Substitutions in a nanobody designed against ThiS

The target is the sulfur carrier protein ThiS from Nitrospiraceae: MHGRNTLAIAFLSIRMKIVVNGEHREAEEPLTVAQLLETLHLRSEQVAVEINLKILDRGEFLNWNLQDGDKVEILSFIGGGSPT

The starting nanobody, numbered sequentially along its chain: EVQLVESGGGLVKPGGSLRLSCAASGRTSSTYAMAWFRQAPGKEREFVSAIFRGGAIFYADSVKGRFTISRDNAKNSLYLQMNSLRAEDTAVYYCAAIPRTYSGSGTGYIWYWGQGTLVTVSS

Backbone model:
Amino acid sequence: MHGRNTLAIAFLSIRMKIVVNGEHREAEEPLTVAQLLETLHLRSEQVAVEINLKILDRGEFLNWNLQDGDKVEILSFIGGGSPT
Amino acid sequence: EVQLVESGGGLVKPGGSLRLSCAASGRTSSTYAMAWFRQAPGKEREFVSAIFRGGAIFYADSVKGRFTISRDNAKNSLYLQMNSLRAEDTAVYYCAAIPRTYSGSGTGYIWYWGQGTLVTVSS
Repeated sequence: MHGRNTLAIAFLSIRMKIVVNGEHREAEEPLTVAQLLETLHLRSEQVAVEINLKILDRGEFLNWNLQDGDKVEILSFIGGGSPT
Repeated sequence: EVQLVESGGGLVKPGGSLRLSCAASGRTSSTYAMAWFRQAPGKEREFVSAIFRGGAIFYADSVKGRFTISRDNAKNSLYLQMNSLRAEDTAVYYCAAIPRTYSGSGTGYIWYWGQGTLVTVSS
């Protein structure tokens, strides 16, 4: 019984399903936009983020909680490959 | 495979206007987010503007209010209308298509780039 705080914290984690750049992902709530970007190894100053067809202001990344069913599009200004 | 060809660059006086075009292969404009980047001599490539697949538009602060991005999915083309041009807008402008597919490695997006078109703003 004495381990209930640890189990209760883990049990309070709620899994959600989101779509990021067309790819389905499962994540545990709560998840902010800033935390999602960190998981993807993306810096907030080098991206634009659209959620459900609306641009999210960069100042909101730290406090914006993603919701189950959110459709997230991330455009990174840092490209792979070189112009040719 | 994605191929992108920019056109419309040239010499223009400060305060003038130019319209850049980017012809894409296949169904690129409806499949990918698309963007304009530019690179001035001696500087790193910088973001200019993007249009997301759903139509949302984003501009760099330095061009907001002066540049307008648009696309025509029927012509598979991306455009950049540049007004009130300034000397600091001088650069090679690149069209880019940003794939939706994530590689699974967590590290990279593979982007397609055109060869660029030169814009020179000078008296």

All structures and effects on binding below are computed rather than measured, and rest on how a predicted interface is judged.

1. The substitution R100->G is computed to be neutral, and the starting design remains the parent sequence. In the binder's CDR3, R100 rests against target G22, whereas glycine only grazes target N21, G22 and E23. The long side chain appears to add little in this setting.

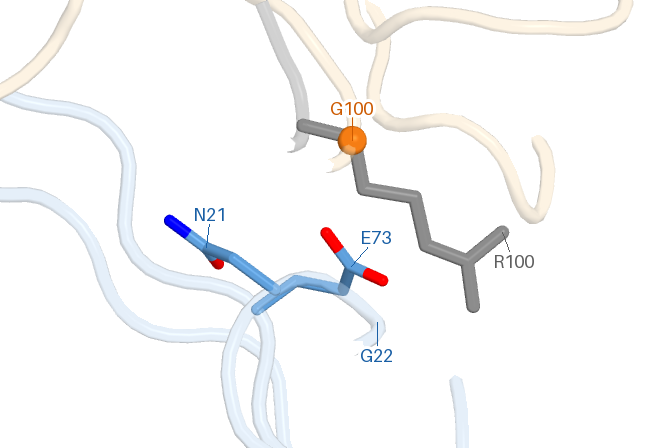
R100->G, with the old side chain in gray, the new in orange, and target N21, G22 and E73 in blue. Throughout, dashed lines are the polar contacts of just the one model drawn; a bond that most other predictions lack is treated as absent in the text.

2. F58->W/Y102->M is computed to be unfavorable and is dropped. In the parent sequence, CDR2 residue F58 lies against target F77, and CDR3 residue Y102 against target L40. The variant cannot be placed reliably on the target, so contacts do not show whether the larger ring at 58 or the lost ring at 102 is responsible.

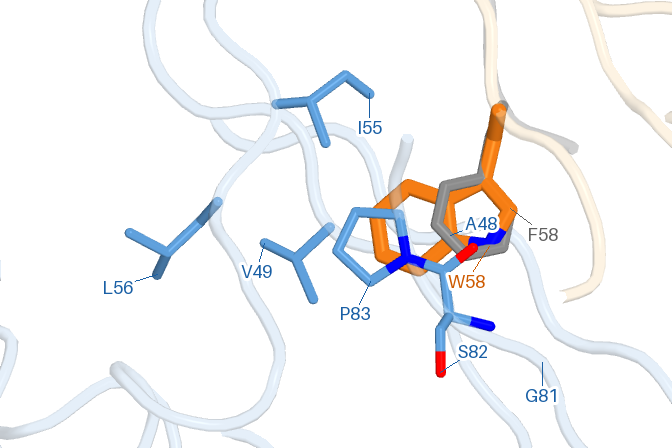
F58->W, with target residues including A48, V49, I55 and L56.

3. On its own, W111->F is computed to be favorable, and it enters the parent sequence. The CDR3 tryptophan packs against target S76 and G79, while phenylalanine only brushes S76. Elsewhere, binder A33 gains contact with target L75, and binder R100 forms a salt bridge with target E73. The smaller ring may let the neighboring loops settle closer to the target.

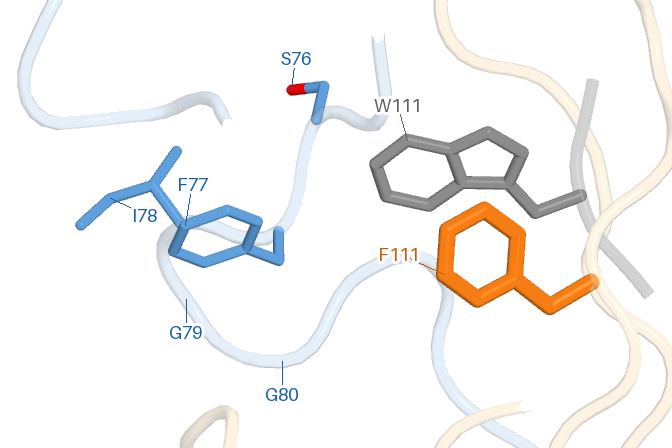
W111->F beside the target stretch from S76 to G80.

4. A50->I is computed to be strongly unfavorable, so alanine stays. This CDR2 alanine makes light contact with target L75, and with isoleucine no dependable complex is predicted. A larger hydrophobic group might seem a good partner for leucine, but there is probably no room for a branched side chain here.

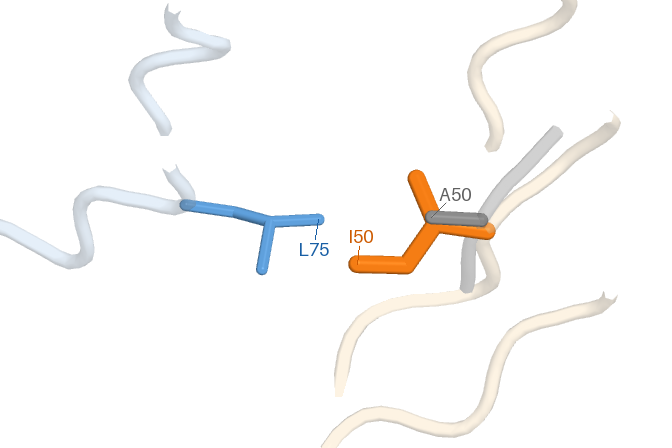
A50->I next to target L75.

5. The pair G54->I/Y109->S is computed to be unfavorable and is not kept. In CDR2, isoleucine turns glycine's faint contact with target E50 and L53 into packing. In CDR3, Y109 has no stable partner, and serine just reaches target G80. Binder F47 and A50 gain packing on target L75, but binder A33 loses it, and the salt bridge from binder R100 to target E73 breaks. The losses may outweigh the gains.

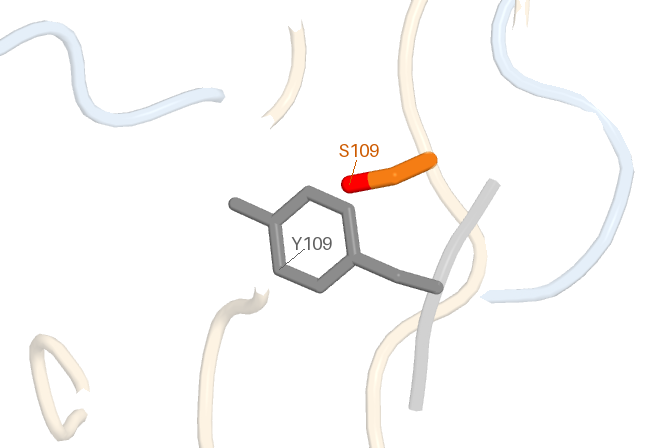
Y109->S, with no target residue near enough to be drawn.

6. Y102->D is computed to be unfavorable, leaving the parent sequence unchanged. Tyrosine's packing against target L40 gives way to a marginal contact between aspartate and target E23, where like charges may repel. Binder Y109 gains a hydrogen bond to target N21, but binder A33, A56 and R100 lose their respective interactions with target L75, E50 and E73.

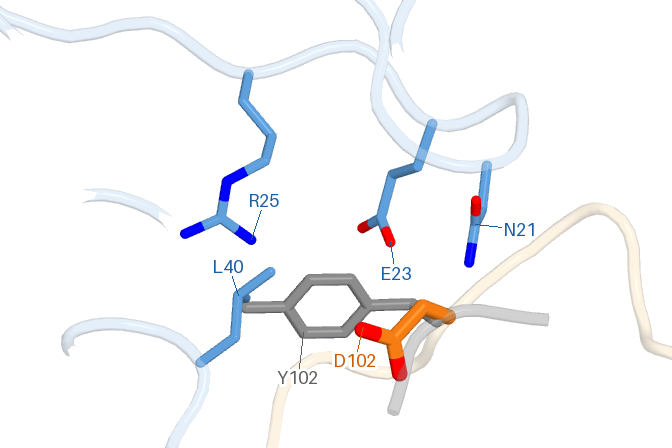
Y102->D among target N21, E23, R25 and L40.

7. Together, F52->H/T101->Q are computed to be strongly unfavorable and are discarded. F52 in CDR2 covers a broad patch formed by target A48, V49, E50, I55, E73 and L75, whereas T101 in CDR3 hardly meets target N21. The variant has no reliable placement. Putting a smaller, polar ring on that patch is the likelier cause, although the trial does not separate the two substitutions.

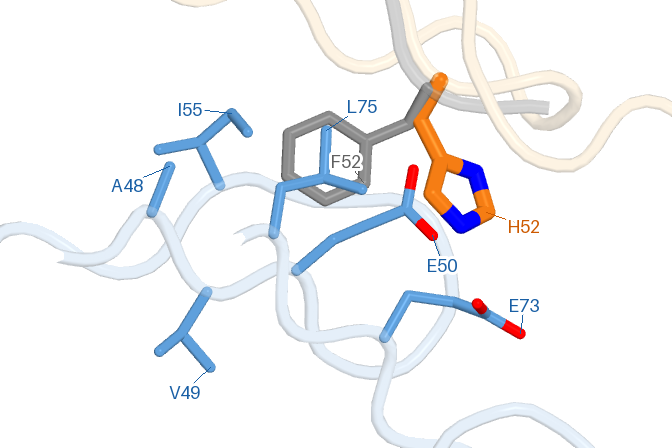
F52->H laid onto the earlier design's pose, with target A48, V49, E50, I55, E73 and L75.

8. A33->V/Y102->S is computed to be favorable, and both substitutions are carried forward. Valine in CDR1 keeps alanine's contact with target L75 while offering more nonpolar surface, and binder framework residue F47 now packs there too. Serine gives up tyrosine's contact with target L40 and finds no lasting partner. That contact is evidently dispensable here, consistent with charge being part of the problem in trial 6, but neither substitution can be credited alone.

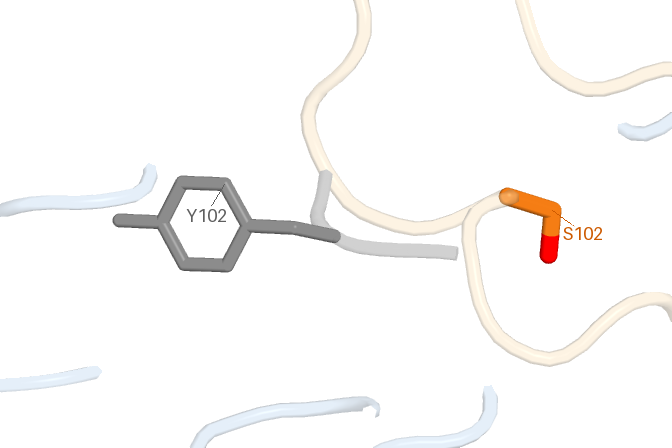
Y102->S, with the old binder laid onto the new pose and no target residue close enough to show.

9. For F52->V/I98->W, the effect is computed to be strongly unfavorable, and the parent sequence stands. Binder F52 and CDR3 residue I98 both press on target L75. Valine may cover too little of the F52 patch, and tryptophan may crowd the leucine, but the predicted complex is too uncertain to confirm either idea.

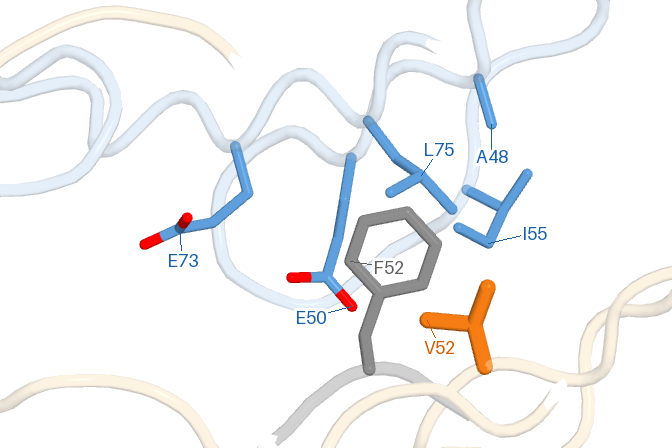
F52->V facing target A48, E50, I55, E73 and L75.

10. F52->R/F58->E is computed to be strongly unfavorable and is set aside. The two CDR2 rings share target A48 and I55, with F52 also reaching target L75 and F58 reaching target F77. No convincing arrangement emerges for the variant. Burying charges against this largely nonpolar surface is probably costly, even with target E50 and E73 near the arginine.

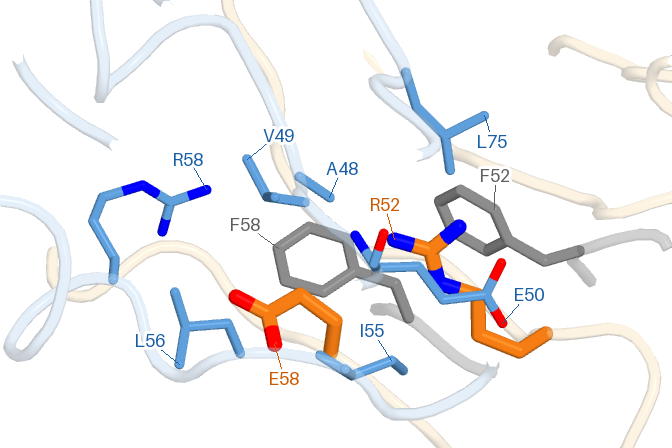
F52->R/F58->E, with target residues including A48, E50, I55, R58 and L75.

11. The combination G54->W/R100->Q is computed to be strongly unfavorable, and neither change is retained. Binder G54 skims target L53, while binder R100 lies against target N21 and G22 and pairs with E73. Glutamine cannot form that salt bridge, and tryptophan adds great bulk where there was no side chain. The variant's position is unresolved, and since removing the arginine is neutral in trial 1, before the bridge forms, either substitution could be at fault.

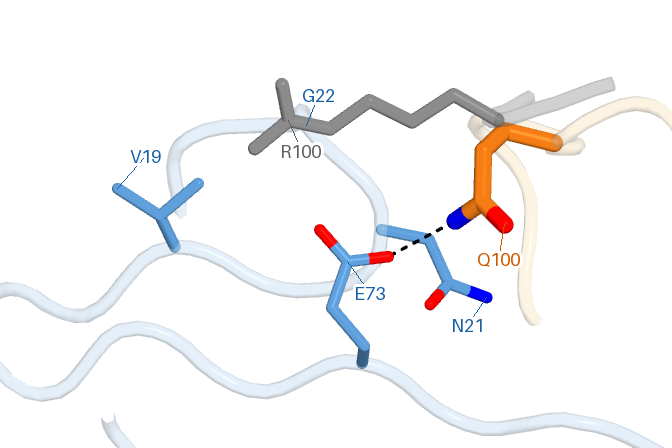
R100->Q near target V19, N21, G22 and E73.

12. F52->L/F111->N is computed to be strongly unfavorable, so both phenylalanines remain. In the current parent sequence, F52 covers its patch around target I55 and L75, and F111 lies against target G80, with a hydrogen bond between their backbones. The variant gives no trustworthy pose. Leucine is hydrophobic but lacks a flat face, and asparagine is small and polar, so the loss of either ring may matter.

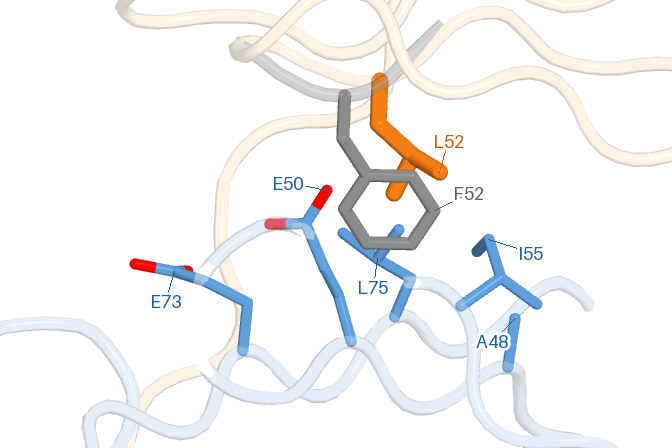
F52->L with target A48, E50, I55, E73 and L75.

13. The adjacent CDR3 substitutions I110->Q/F111->L are computed to be strongly unfavorable and are dropped. Binder I110 only brushes target G80 and G81, next to where binder F111 holds target G80. The variant cannot be positioned with confidence. Leucine could in principle make the same backbone hydrogen bond, which hints that ring shape matters at 111, though the polar glutamine may also contribute.

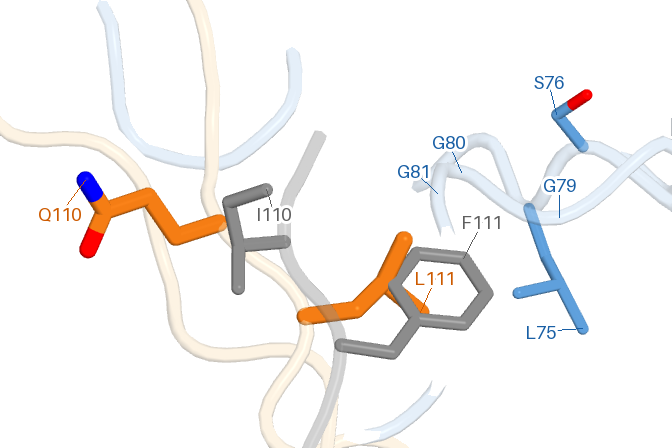
I110->Q/F111->L alongside target L75, S76, G79, G80 and G81.

14. S30->D/I98->P is computed to be strongly favorable and gives the new parent sequence. Position 30 in CDR1 has no persistent target contact before or after. At 98, isoleucine's packing on target L75 is replaced by proline's on target N21, and the binder shifts. Binder V33 gains a backbone hydrogen bond to target E73, and framework F37 meets target G79. Binder R53 trades its salt bridge with target E73 for packing on L53, while framework R45 releases target G81 and P83. Proline restricts the backbone and may shape CDR3 for this new fit, but its effect is not isolated from that of D30.

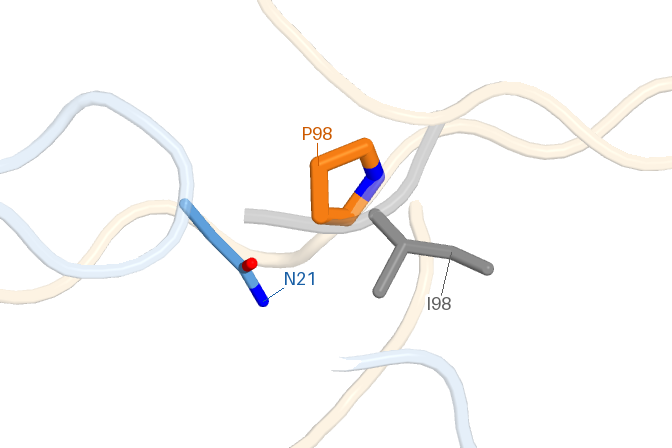
I98->P and target N21, with the old binder laid onto the new pose.

15. R100->K/F111->V is computed to be strongly unfavorable and is not adopted. In the shifted pose, arginine and lysine at 100 both merely graze target E23. Binder F111 now packs against target L75, whereas valine only skims target G80. Binder Y109 also loses its packing on target I74 and its hydrogen bond to the S76 backbone, although binder R53 regains its salt bridge with target E73. The ring at 111 plausibly both covers the leucine and helps position Y109.

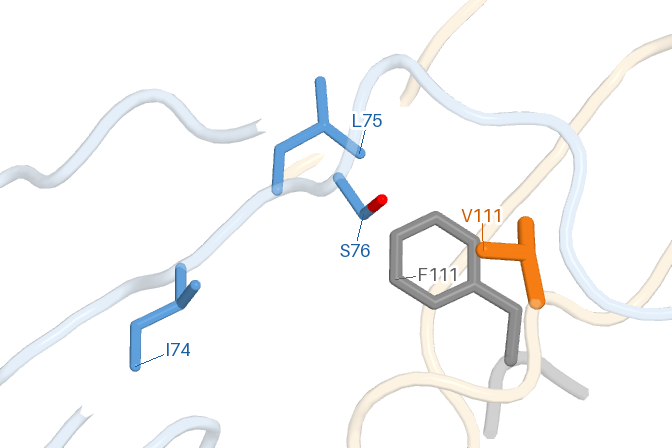
F111->V beside target I74, L75 and S76.

16. With A50->Y/T101->N, the result is computed to be strongly unfavorable, and the parent sequence is retained. Binder A50 now sits against target L75, while binder T101 has only a glancing contact with target E23. No reliable complex is predicted. Crowding by tyrosine would agree with trial 4, though a contribution from asparagine cannot be excluded.

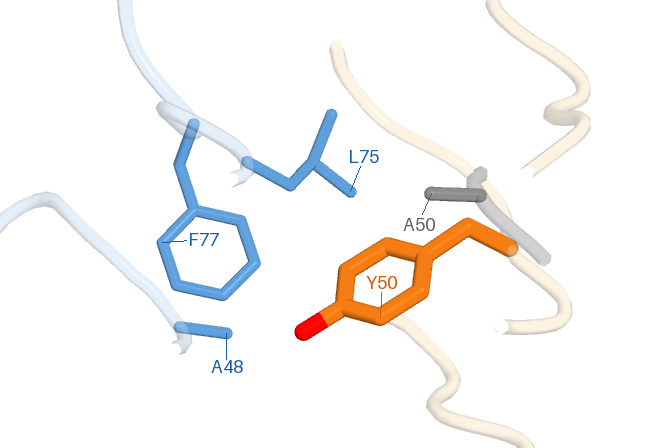
A50->Y among target A48, L75 and F77.

17. A50->I/S103->R is computed to be strongly unfavorable and is discarded. Isoleucine again replaces the methyl group facing target L75, while S103 in CDR3 has no regular target contact to lose. The variant's placement is uncertain. Since A50->I alone has a similar effect in trial 4, it may be enough to explain this result.

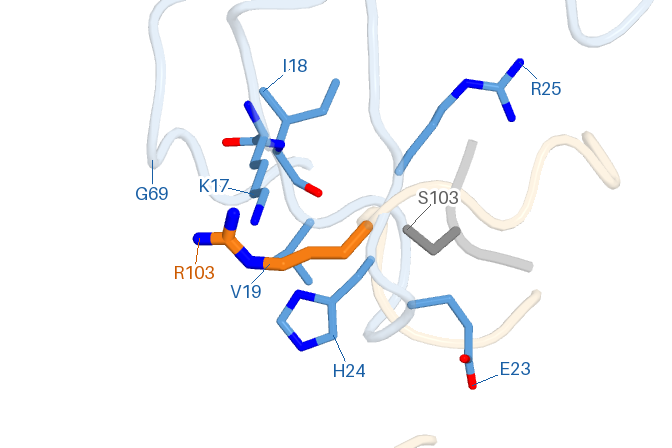
S103->R laid onto the earlier design's pose, with target residues including K17, V19, E23 and R25.

18. In CDR3, G108->V/Y109->N is computed to be unfavorable, and the parent sequence is kept. Valine packs against target L40, L42 and I74, where glycine scarcely reaches L40. However, binder Y109 lies along target L42, I74, L75 and S76 and hydrogen bonds to the backbone of I74 and S76. Asparagine makes only slight contact with target L42 and G81, and the pose shifts. The added packing apparently fails to replace what tyrosine provides.

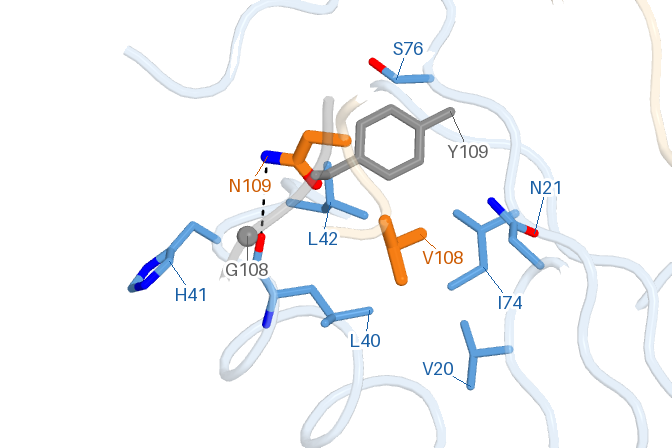
G108->V/Y109->N, with target residues including L40, L42, I74 and S76.

The best design overall comes from trial 14. It carries S30->D/A33->V/I98->P/Y102->S/W111->F and is computed to be strongly favorable relative to the start, with a confidently predicted interface.

Final sequence: EVQLVESGGGLVKPGGSLRLSCAASGRTSDTYVMAWFRQAPGKEREFVSAIFRGGAIFYADSVKGRFTISRDNAKNSLYLQMNSLRAEDTAVYYCAAPPRTSSGSGTGYIFYWGQGTLVTVSS

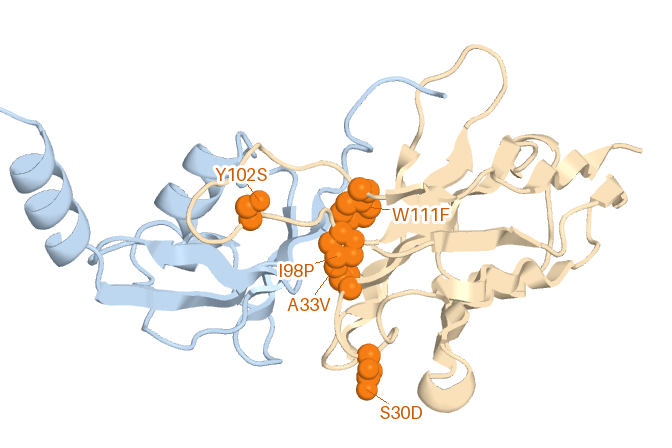
The whole final complex, with the target in pale blue, the binder in pale orange, and side chains that differ from the start as orange spheres.

The predictions favor a binder that surrounds target L75 and the nearby A48, I55 and F77 with closely fitted nonpolar groups. Binder F47, F52, F58 and F111 supply aromatic surfaces, and position 50 suits a small residue such as alanine. At 111, phenylalanine is preferred to tryptophan in the starting background. Every variant that replaces F52, F58 or F111 fares worse, though always with a second substitution present.

Around this center, the predictions favor tyrosine at binder position 109, which combines packing with hydrogen bonds to the target backbone at I74 and S76. They also favor binder V33 with S102, and P98 with D30, each supported as a pair. Backbone hydrogen bonds link binder V33 and G54 to target E73 and E50, respectively.

The predictions argue against bulk at binder position 50 and possibly 54, against charged or smaller replacements for the central phenylalanines, and against an acidic residue at 102 near target E23. They favor preserving the fit around target L75 over gaining an isolated salt bridge or extra packing at the edge.